# A nanobody against a KTSC domain protein

The starting design is a nanobody that rests its CDR1 and CDR2 loops on a helix of the target, a KTSC domain-containing protein from Comamonadaceae. Its CDR3 reaches along a strand near the target's N-terminus.

Target sequence: MEETRFVSSALVKGTYEPAAQVLTLWFTSEPHQGYDFPGVPVQVWNGLCLARSAGSYYNDHIRDQYGNGFQPAFRPRRR

Starting nanobody: EVQLVESGGGLVQPGRSLTLSCAASGFTSSNGIMGWYRQAPGKQRELVALILGGTTRYADSVKGRFTISRDNAKNSIYLQMNSLRPEDTALYYCAKTEPIIGSQEPEFFDYWGQGTQVTVSS

Predicted structure:
Amino acid sequence: MEETRFVSSALVKGTYEPAAQVLTLWFTSEPHQGYDFPGVPVQVWNGLCLARSAGSYYNDHIRDQYGNGFQPAFRPRRR
Amino acid sequence: EVQLVESGGGLVQPGRSLTLSCAASGFTSSNGIMGWYRQAPGKQRELVALILGGTTRYADSVKGRFTISRDNAKNSIYLQMNSLRPEDTALYYCAKTEPIIGSQEPEFFDYWGQGTQVTVSS
């Protein structure tokens, strides 16, 4: 499980499970709710972590490109 | 006791090549973004290259001329600088985050080396 925090107006943090290829993102508009994106290659995760703008990278390479549409992650919020 | 140590800087003529090395020690894992920044006199520190896993990113000014690489066994990164120009003259710094922080802004890198000078002059 890889985890990063973003310095972004759009994204708060993300996690990536390499074996399952599941990316989970938390957005600034809903910071307590993660959204799962299945089938994300590790290169896309790494690119998101390296991007000049994580929000722009999300819109260009992740949004609407994985699964039937993303689904809310069913997890307790971290405390 | 966490250290980043750069080496390989020097004085070279335009068009020549240099390889910079950065050895990391005291870290518990090889996770995190590593990269190279540079600062010329009178200018702000600027990004040169970043590496995370097998993924790299370059500043536009060096793309196609510089290559960043990583040797996890030696816990080191390298910067191959080809076709050097006078505007590449700067103090080159190695930097690392721990944990991973998805930002290229210098203030979000936790660890910095002392720098190695590269001077490109006739």

All structures and binding effects here are computed, not measured in a laboratory. Residues are numbered sequentially along each chain, not by an antibody scheme.

Binder residues I33, L50, L52, T55 and R57 surround the target's L50, and T55 also hydrogen-bonds to target N46. In CDR3, the backbones of I100 and G102 bond to the target strand, while S103 and F108 lie against target V7. Each variant is built on the template, the best design so far, and compared with it.

## The helix and its surroundings

Do R57N+I100G+F108Y leave binding better or worse? Binder R57 touches target L50 and R52 and bonds to the L50 backbone. I100 touches target T4 and C49, bonding to T4 through its own backbone, and F108 rests on target V7.

Prediction: Better, and this variant becomes the template. N57 still touches target L50, Y108 stays on V7, and G100 forms a backbone-to-backbone hydrogen bond with target R5. Removing a positive charge beside target R52 may help, as may glycine's flexibility, but the contributions cannot be separated.

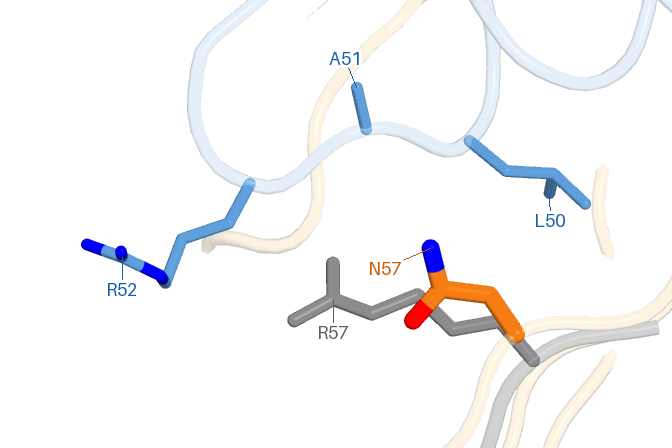
R57N beside target L50, A51 and R52, with the old side chain gray, the new one orange and target residues blue. The close-ups each come from a single predicted structure, whose polar contacts are dashed; the text goes by what most predictions agree on, which may be fewer bonds.

Would G53A+N57D+Y108R be a gain or a loss for binding? Binder G53 grazes target N46, N57 touches target L50, and Y108 covers target V7.

Prediction: A large loss, with no reliable bound arrangement. Placing charges against two hydrophobic target residues is a plausible cause, though the added methyl at position 53 could also matter.

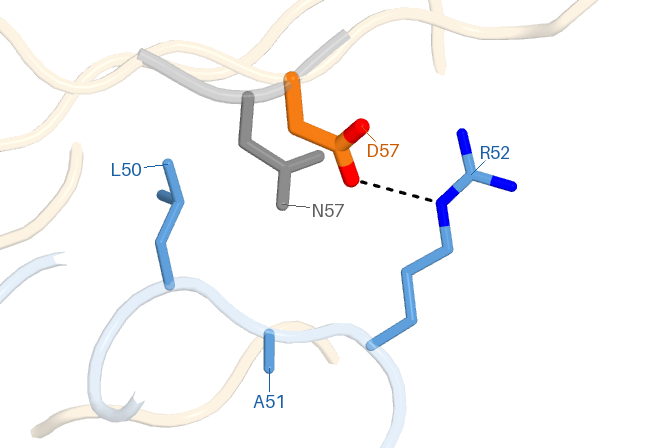
N57D near target L50, A51 and R52.

Do I33V+T97R weaken or strengthen binding? Binder I33 leans on target L50, while T97 has no lasting target contact.

Prediction: They strengthen it, and both join the template. V33 keeps the contact with target L50, and R97 hydrogen-bonds to the backbone of target C49, although binder L52 no longer touches C49. Arginine probably spans a gap that threonine cannot, but the smaller valine may contribute too.

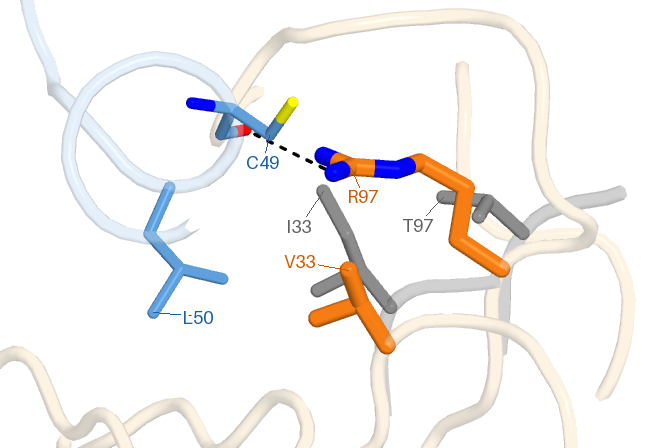
I33V+T97R beside target C49 and L50.

## CDR2 and the strand edge

If we make L52I+N57M+G102K, do we lose affinity? Binder L52 touches target N46 and L50, and its backbone bonds to N46. N57 also meets target L50, and G102 pairs with the backbone of target R5.

Prediction: Yes, expected affinity falls sharply, and the binder has no dependable placement. A branch nearer the backbone at 52 could disturb the fit on the helix, or lysine could obstruct the strand pairing.

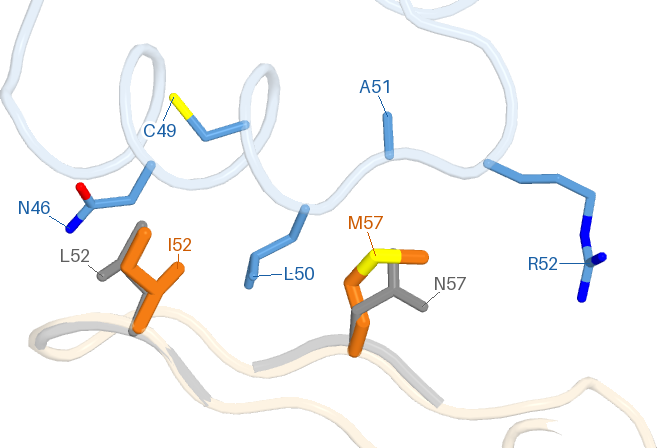
L52I+N57M overlaid on the template's pose, with target N46, C49, L50, A51 and R52.

Before N57V+G102Y go on an order sheet, do they hurt binding? Binder N57 sits against target L50, and G102 bonds to the target's R5 backbone.

Prediction: Yes, modelled binding suffers badly, and no convincing complex forms. Glycine lets backbones approach closely, so a tyrosine ring may not fit here.

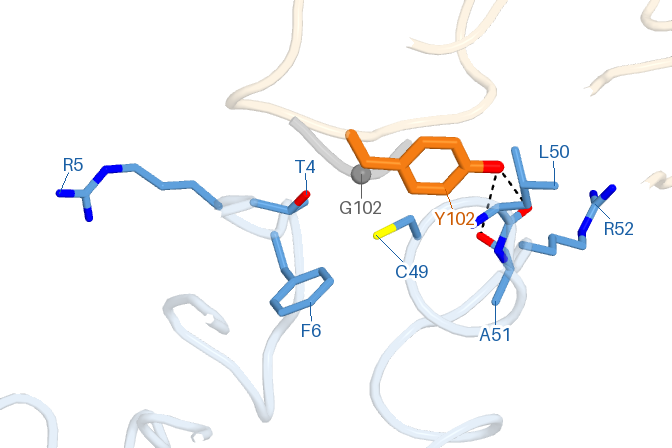
G102Y among target T4 to F6 and C49 to R52.

Would G100L+S103Y make the binder better? Its G100 pairs with the backbone of target R5, and S103 touches target V7.

Prediction: Probably not; it looks far worse, and its position is uncertain. Two larger side chains may distort the loop. The starting design accommodates isoleucine at 100, however, so bulk there is not a complete explanation.

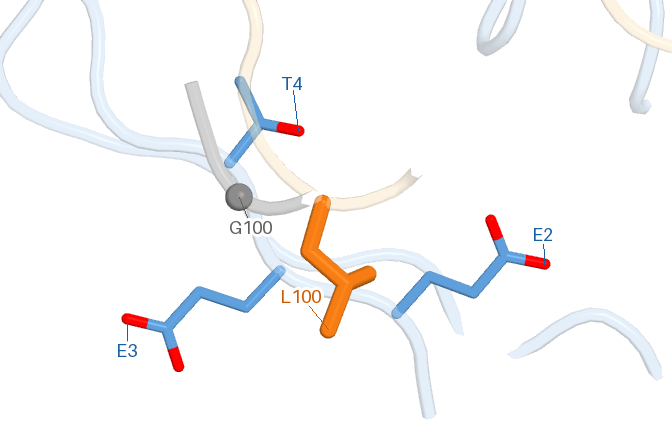
G100L beside target E2, E3 and T4.

Is binding better or worse with N57W+G100K+G102V? Binder N57 contacts target L50, and both glycines bond to the backbone of target R5.

Prediction: Much worse, with no trustworthy docking. Replacing both glycines may prevent the loop from following the strand, and tryptophan may crowd the helix.

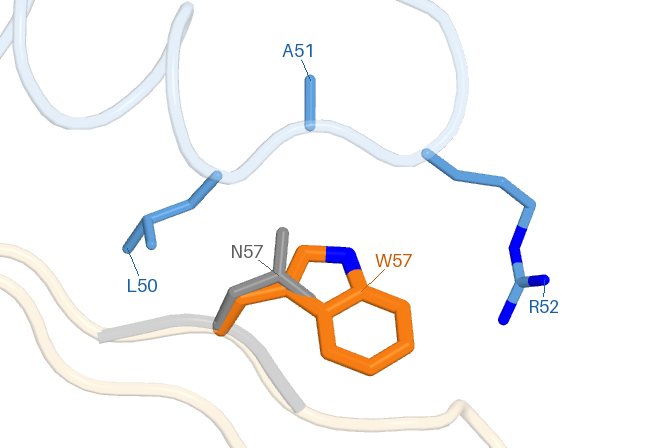
N57W overlaid on the template's pose, near target L50, A51 and R52.

Would I101Q+G102W bring a gain or a loss? Binder I101 lies against target V7, and G102 pairs with target R5.

Prediction: A heavy loss, leaving the complex unresolved. Glutamine is probably a poorer partner for valine, while tryptophan puts the largest side chain where there was none.

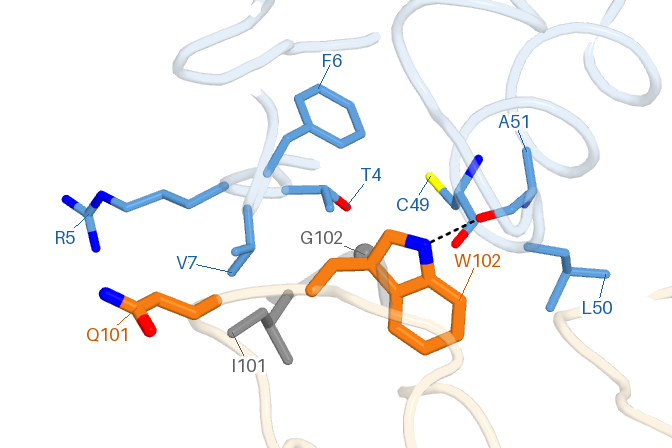
I101Q+G102W with target T4 to V7 and C49 to A51.

Does the pair L52I+G102Y strengthen or weaken binding? Binder L52 sits on target N46 and L50, and G102 holds the target's R5 backbone.

Prediction: It weakens binding greatly, and no clear pose emerges. Both changes have appeared in other poor variants. Losing G102 is the most frequent common thread, which suggests a need for glycine without isolating it.

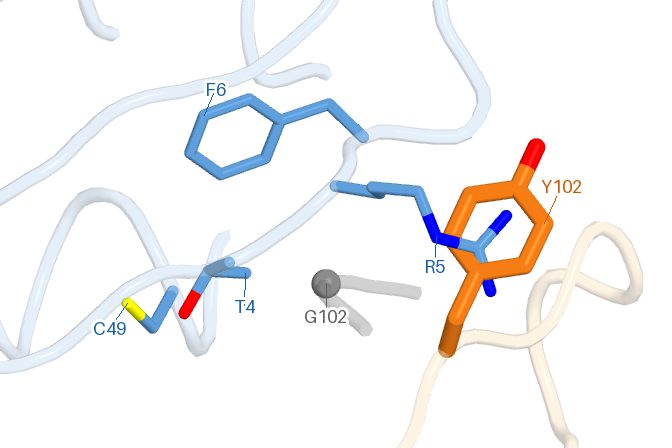
G102Y overlaid on the template's pose, beside target T4, R5, F6 and C49.

## Around target C49, L50 and V7

Do we give up affinity with R97S+Y108W? Binder R97 bonds to the backbone of target C49, and Y108 rests on target V7.

Prediction: Yes, computed affinity drops steeply, and the new contacts cannot be read reliably. Serine is probably too short to replace arginine's bond, and the larger ring at 108 may fit poorly.

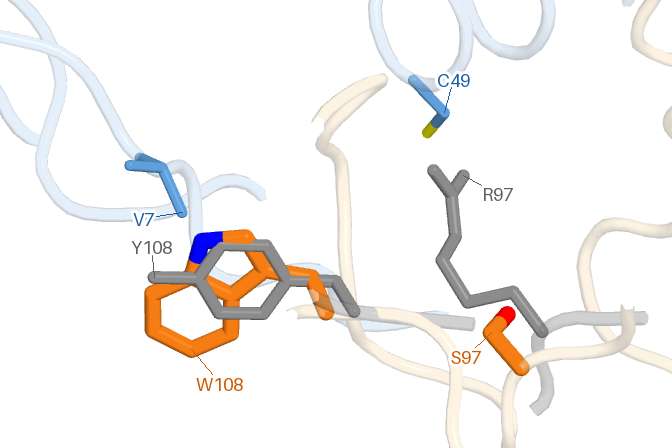
R97S+Y108W with target V7 and C49.

Before ordering V33D+R97K, should we expect harm to binding? Binder V33 touches target L50, and R97 reaches the target's C49 backbone.

Prediction: Yes, severe harm, with no settled placement. Burying aspartate against leucine is likely costly. Lysine keeps the positive charge but lacks arginine's reach and its flat array of hydrogen-bond donors.

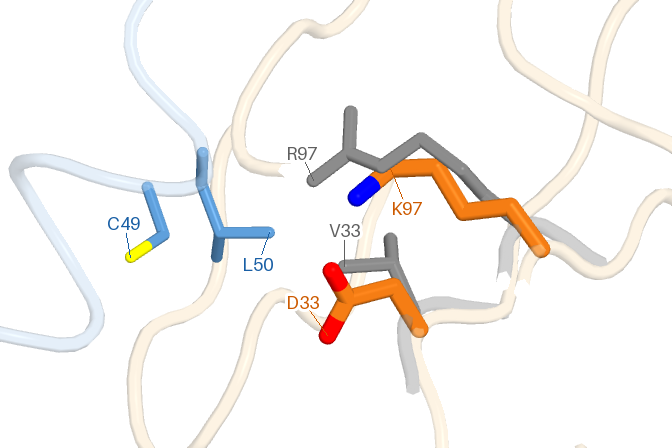
V33D+R97K overlaid on the template's pose, beside target C49 and L50.

Would V33F+G53Y improve the binder? Its V33 meets target L50, while G53 only brushes target N46.

Prediction: Probably not; it looks much worse and finds no credible fit. Two aromatic rings may overfill the space against the helix, even though phenylalanine keeps position 33 hydrophobic.

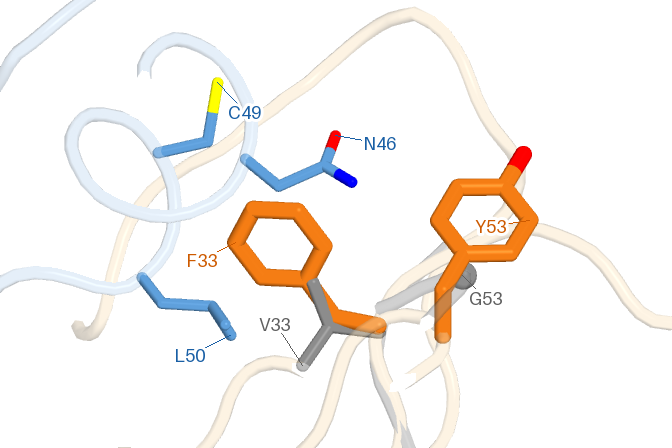
V33F+G53Y near target N46, C49 and L50.

## In and around CDR1 and CDR3

Does N31T leave binding better or worse? Binder N31, in CDR1, makes no consistent contact with the target.

Prediction: Neither; modelled binding looks about equal, and the template keeps N31. Threonine does not engage the target either, which probably explains the indifference.

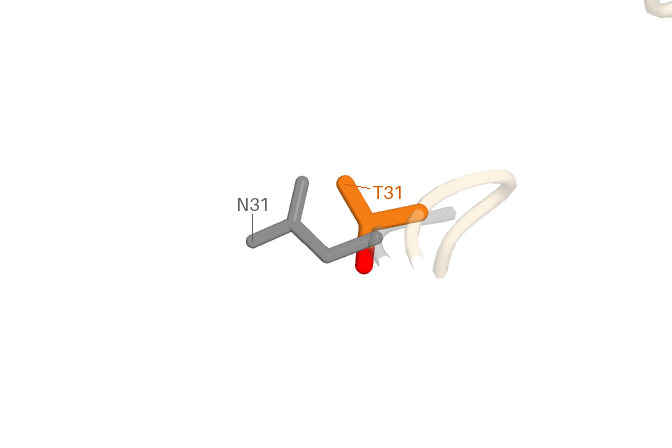
N31T, with no target residue close enough to draw.

Is P99S a gain or a loss for binding? Binder P99 lies just before the strand-pairing stretch of CDR3 and has no stable target contact.

Prediction: A gain, and S99 enters the template. Serine makes no steady contact either, and binder S103 loses its contact with target V7, so the contacts do not explain the result. Releasing proline's backbone constraint may let the loop settle more comfortably.

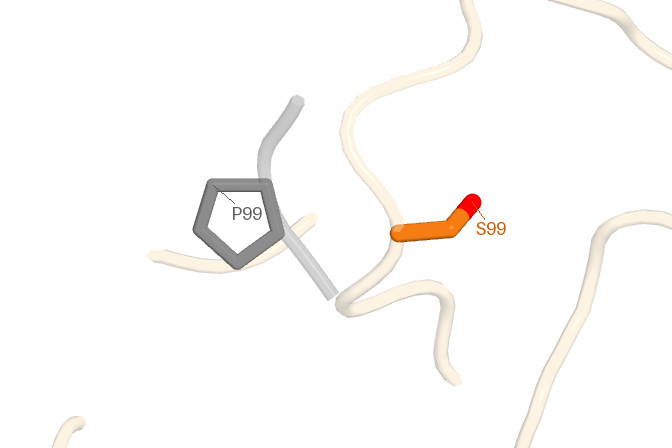
P99S, with the earlier binder overlaid on the new pose and no target residue near enough to show.

Do N57S+G100L+G102L weaken or strengthen binding? Binder N57 touches target L50, and the two glycines pair with target R5.

Prediction: They weaken it drastically, leaving no well-defined complex. Even with serine at 99, the loop may be unable to carry two leucines and still meet the strand. N57S could add to the loss.

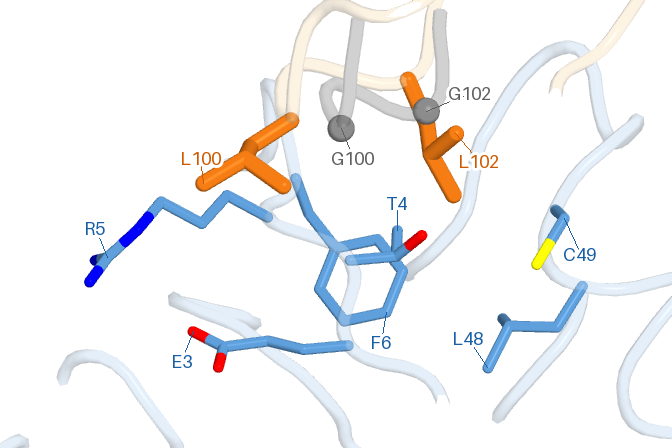
G100L+G102L with target E3 to F6, L48 and C49.

If we make S29F+G32A, does affinity fall? Neither of these binder CDR1 residues is in regular contact with the target.

Prediction: No, predicted affinity rises, and both changes are kept. Neither new residue engages the target, but binder G102 gains a backbone-to-backbone bond with target V7, and S103 touches V7 again. The effect seems indirect, perhaps through a firmer CDR1 that supports CDR3.

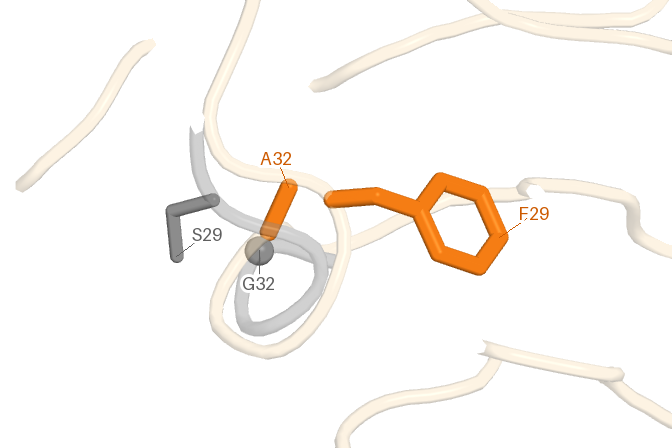
S29F+G32A, with no target residue within drawing distance.

Before R97G+Y108N are ordered, would they hurt binding? Binder R97 bonds to the target's C49 backbone, and Y108 lies on target V7.

Prediction: Yes, computed binding suffers greatly, so the template stands. G97 has no steady target contact, N108 only grazes target V7, and binder G102 loses its bond to V7. A new bond from binder N57 to the target's L50 backbone does not compensate. Arginine's reach and the aromatic ring probably help hold CDR3 in place.

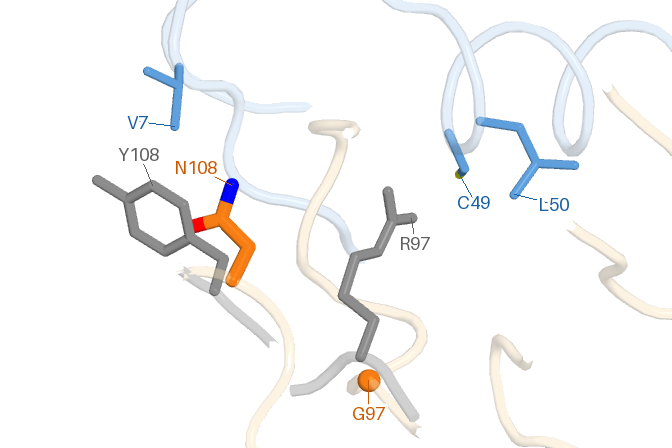
R97G+Y108N with target V7, C49 and L50.

## The whole interface

The best design carries S29F+G32A+I33V+R57N+T97R+P99S+I100G+F108Y. It is predicted to bind far better than the start, with a confidently modelled interface.

Final nanobody: EVQLVESGGGLVQPGRSLTLSCAASGFTFSNAVMGWYRQAPGKQRELVALILGGTTNYADSVKGRFTISRDNAKNSIYLQMNSLRPEDTALYYCAKRESGIGSQEPEYFDYWGQGTQVTVSS

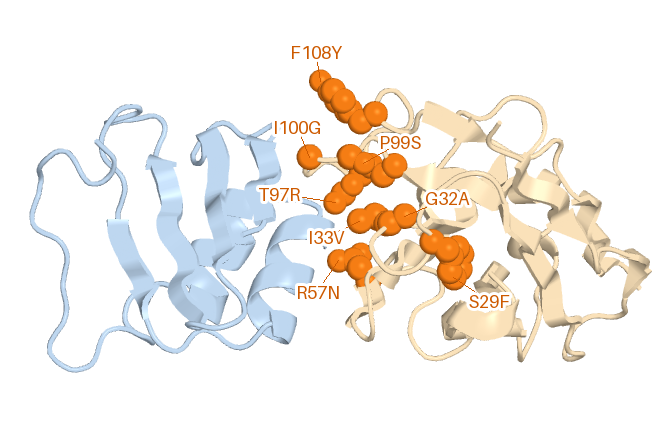
The final complex, with the target pale blue, the binder pale orange and side chains that differ from the start as orange spheres.

On the helix, the predictions favor moderate-sized, uncharged side chains around target L50: binder V33, L50, L52, T55 and N57. Polar contacts border this patch. Binder T55 and the L52 backbone bond to target N46, the long R97 reaches the target's C49 backbone, and Q104 bonds to the target's L50 backbone. Framework D60 forms a salt bridge with target R52.

Along the strand, they favor glycines at binder positions 100 and 102, both pairing with the backbone of target R5, and G102 also with V7. The hydrophobic I101, small S103 and aromatic Y108 gather around target V7. Away from direct contact, they favor S99 and the combination of F29 and A32.

The predictions argue against replacing either strand-pairing glycine, shortening R97, putting charges against target L50 or V7, and crowding the helix with aromatic rings. Each of these warnings comes from variants with several changes, so the blame on any one position remains an inference.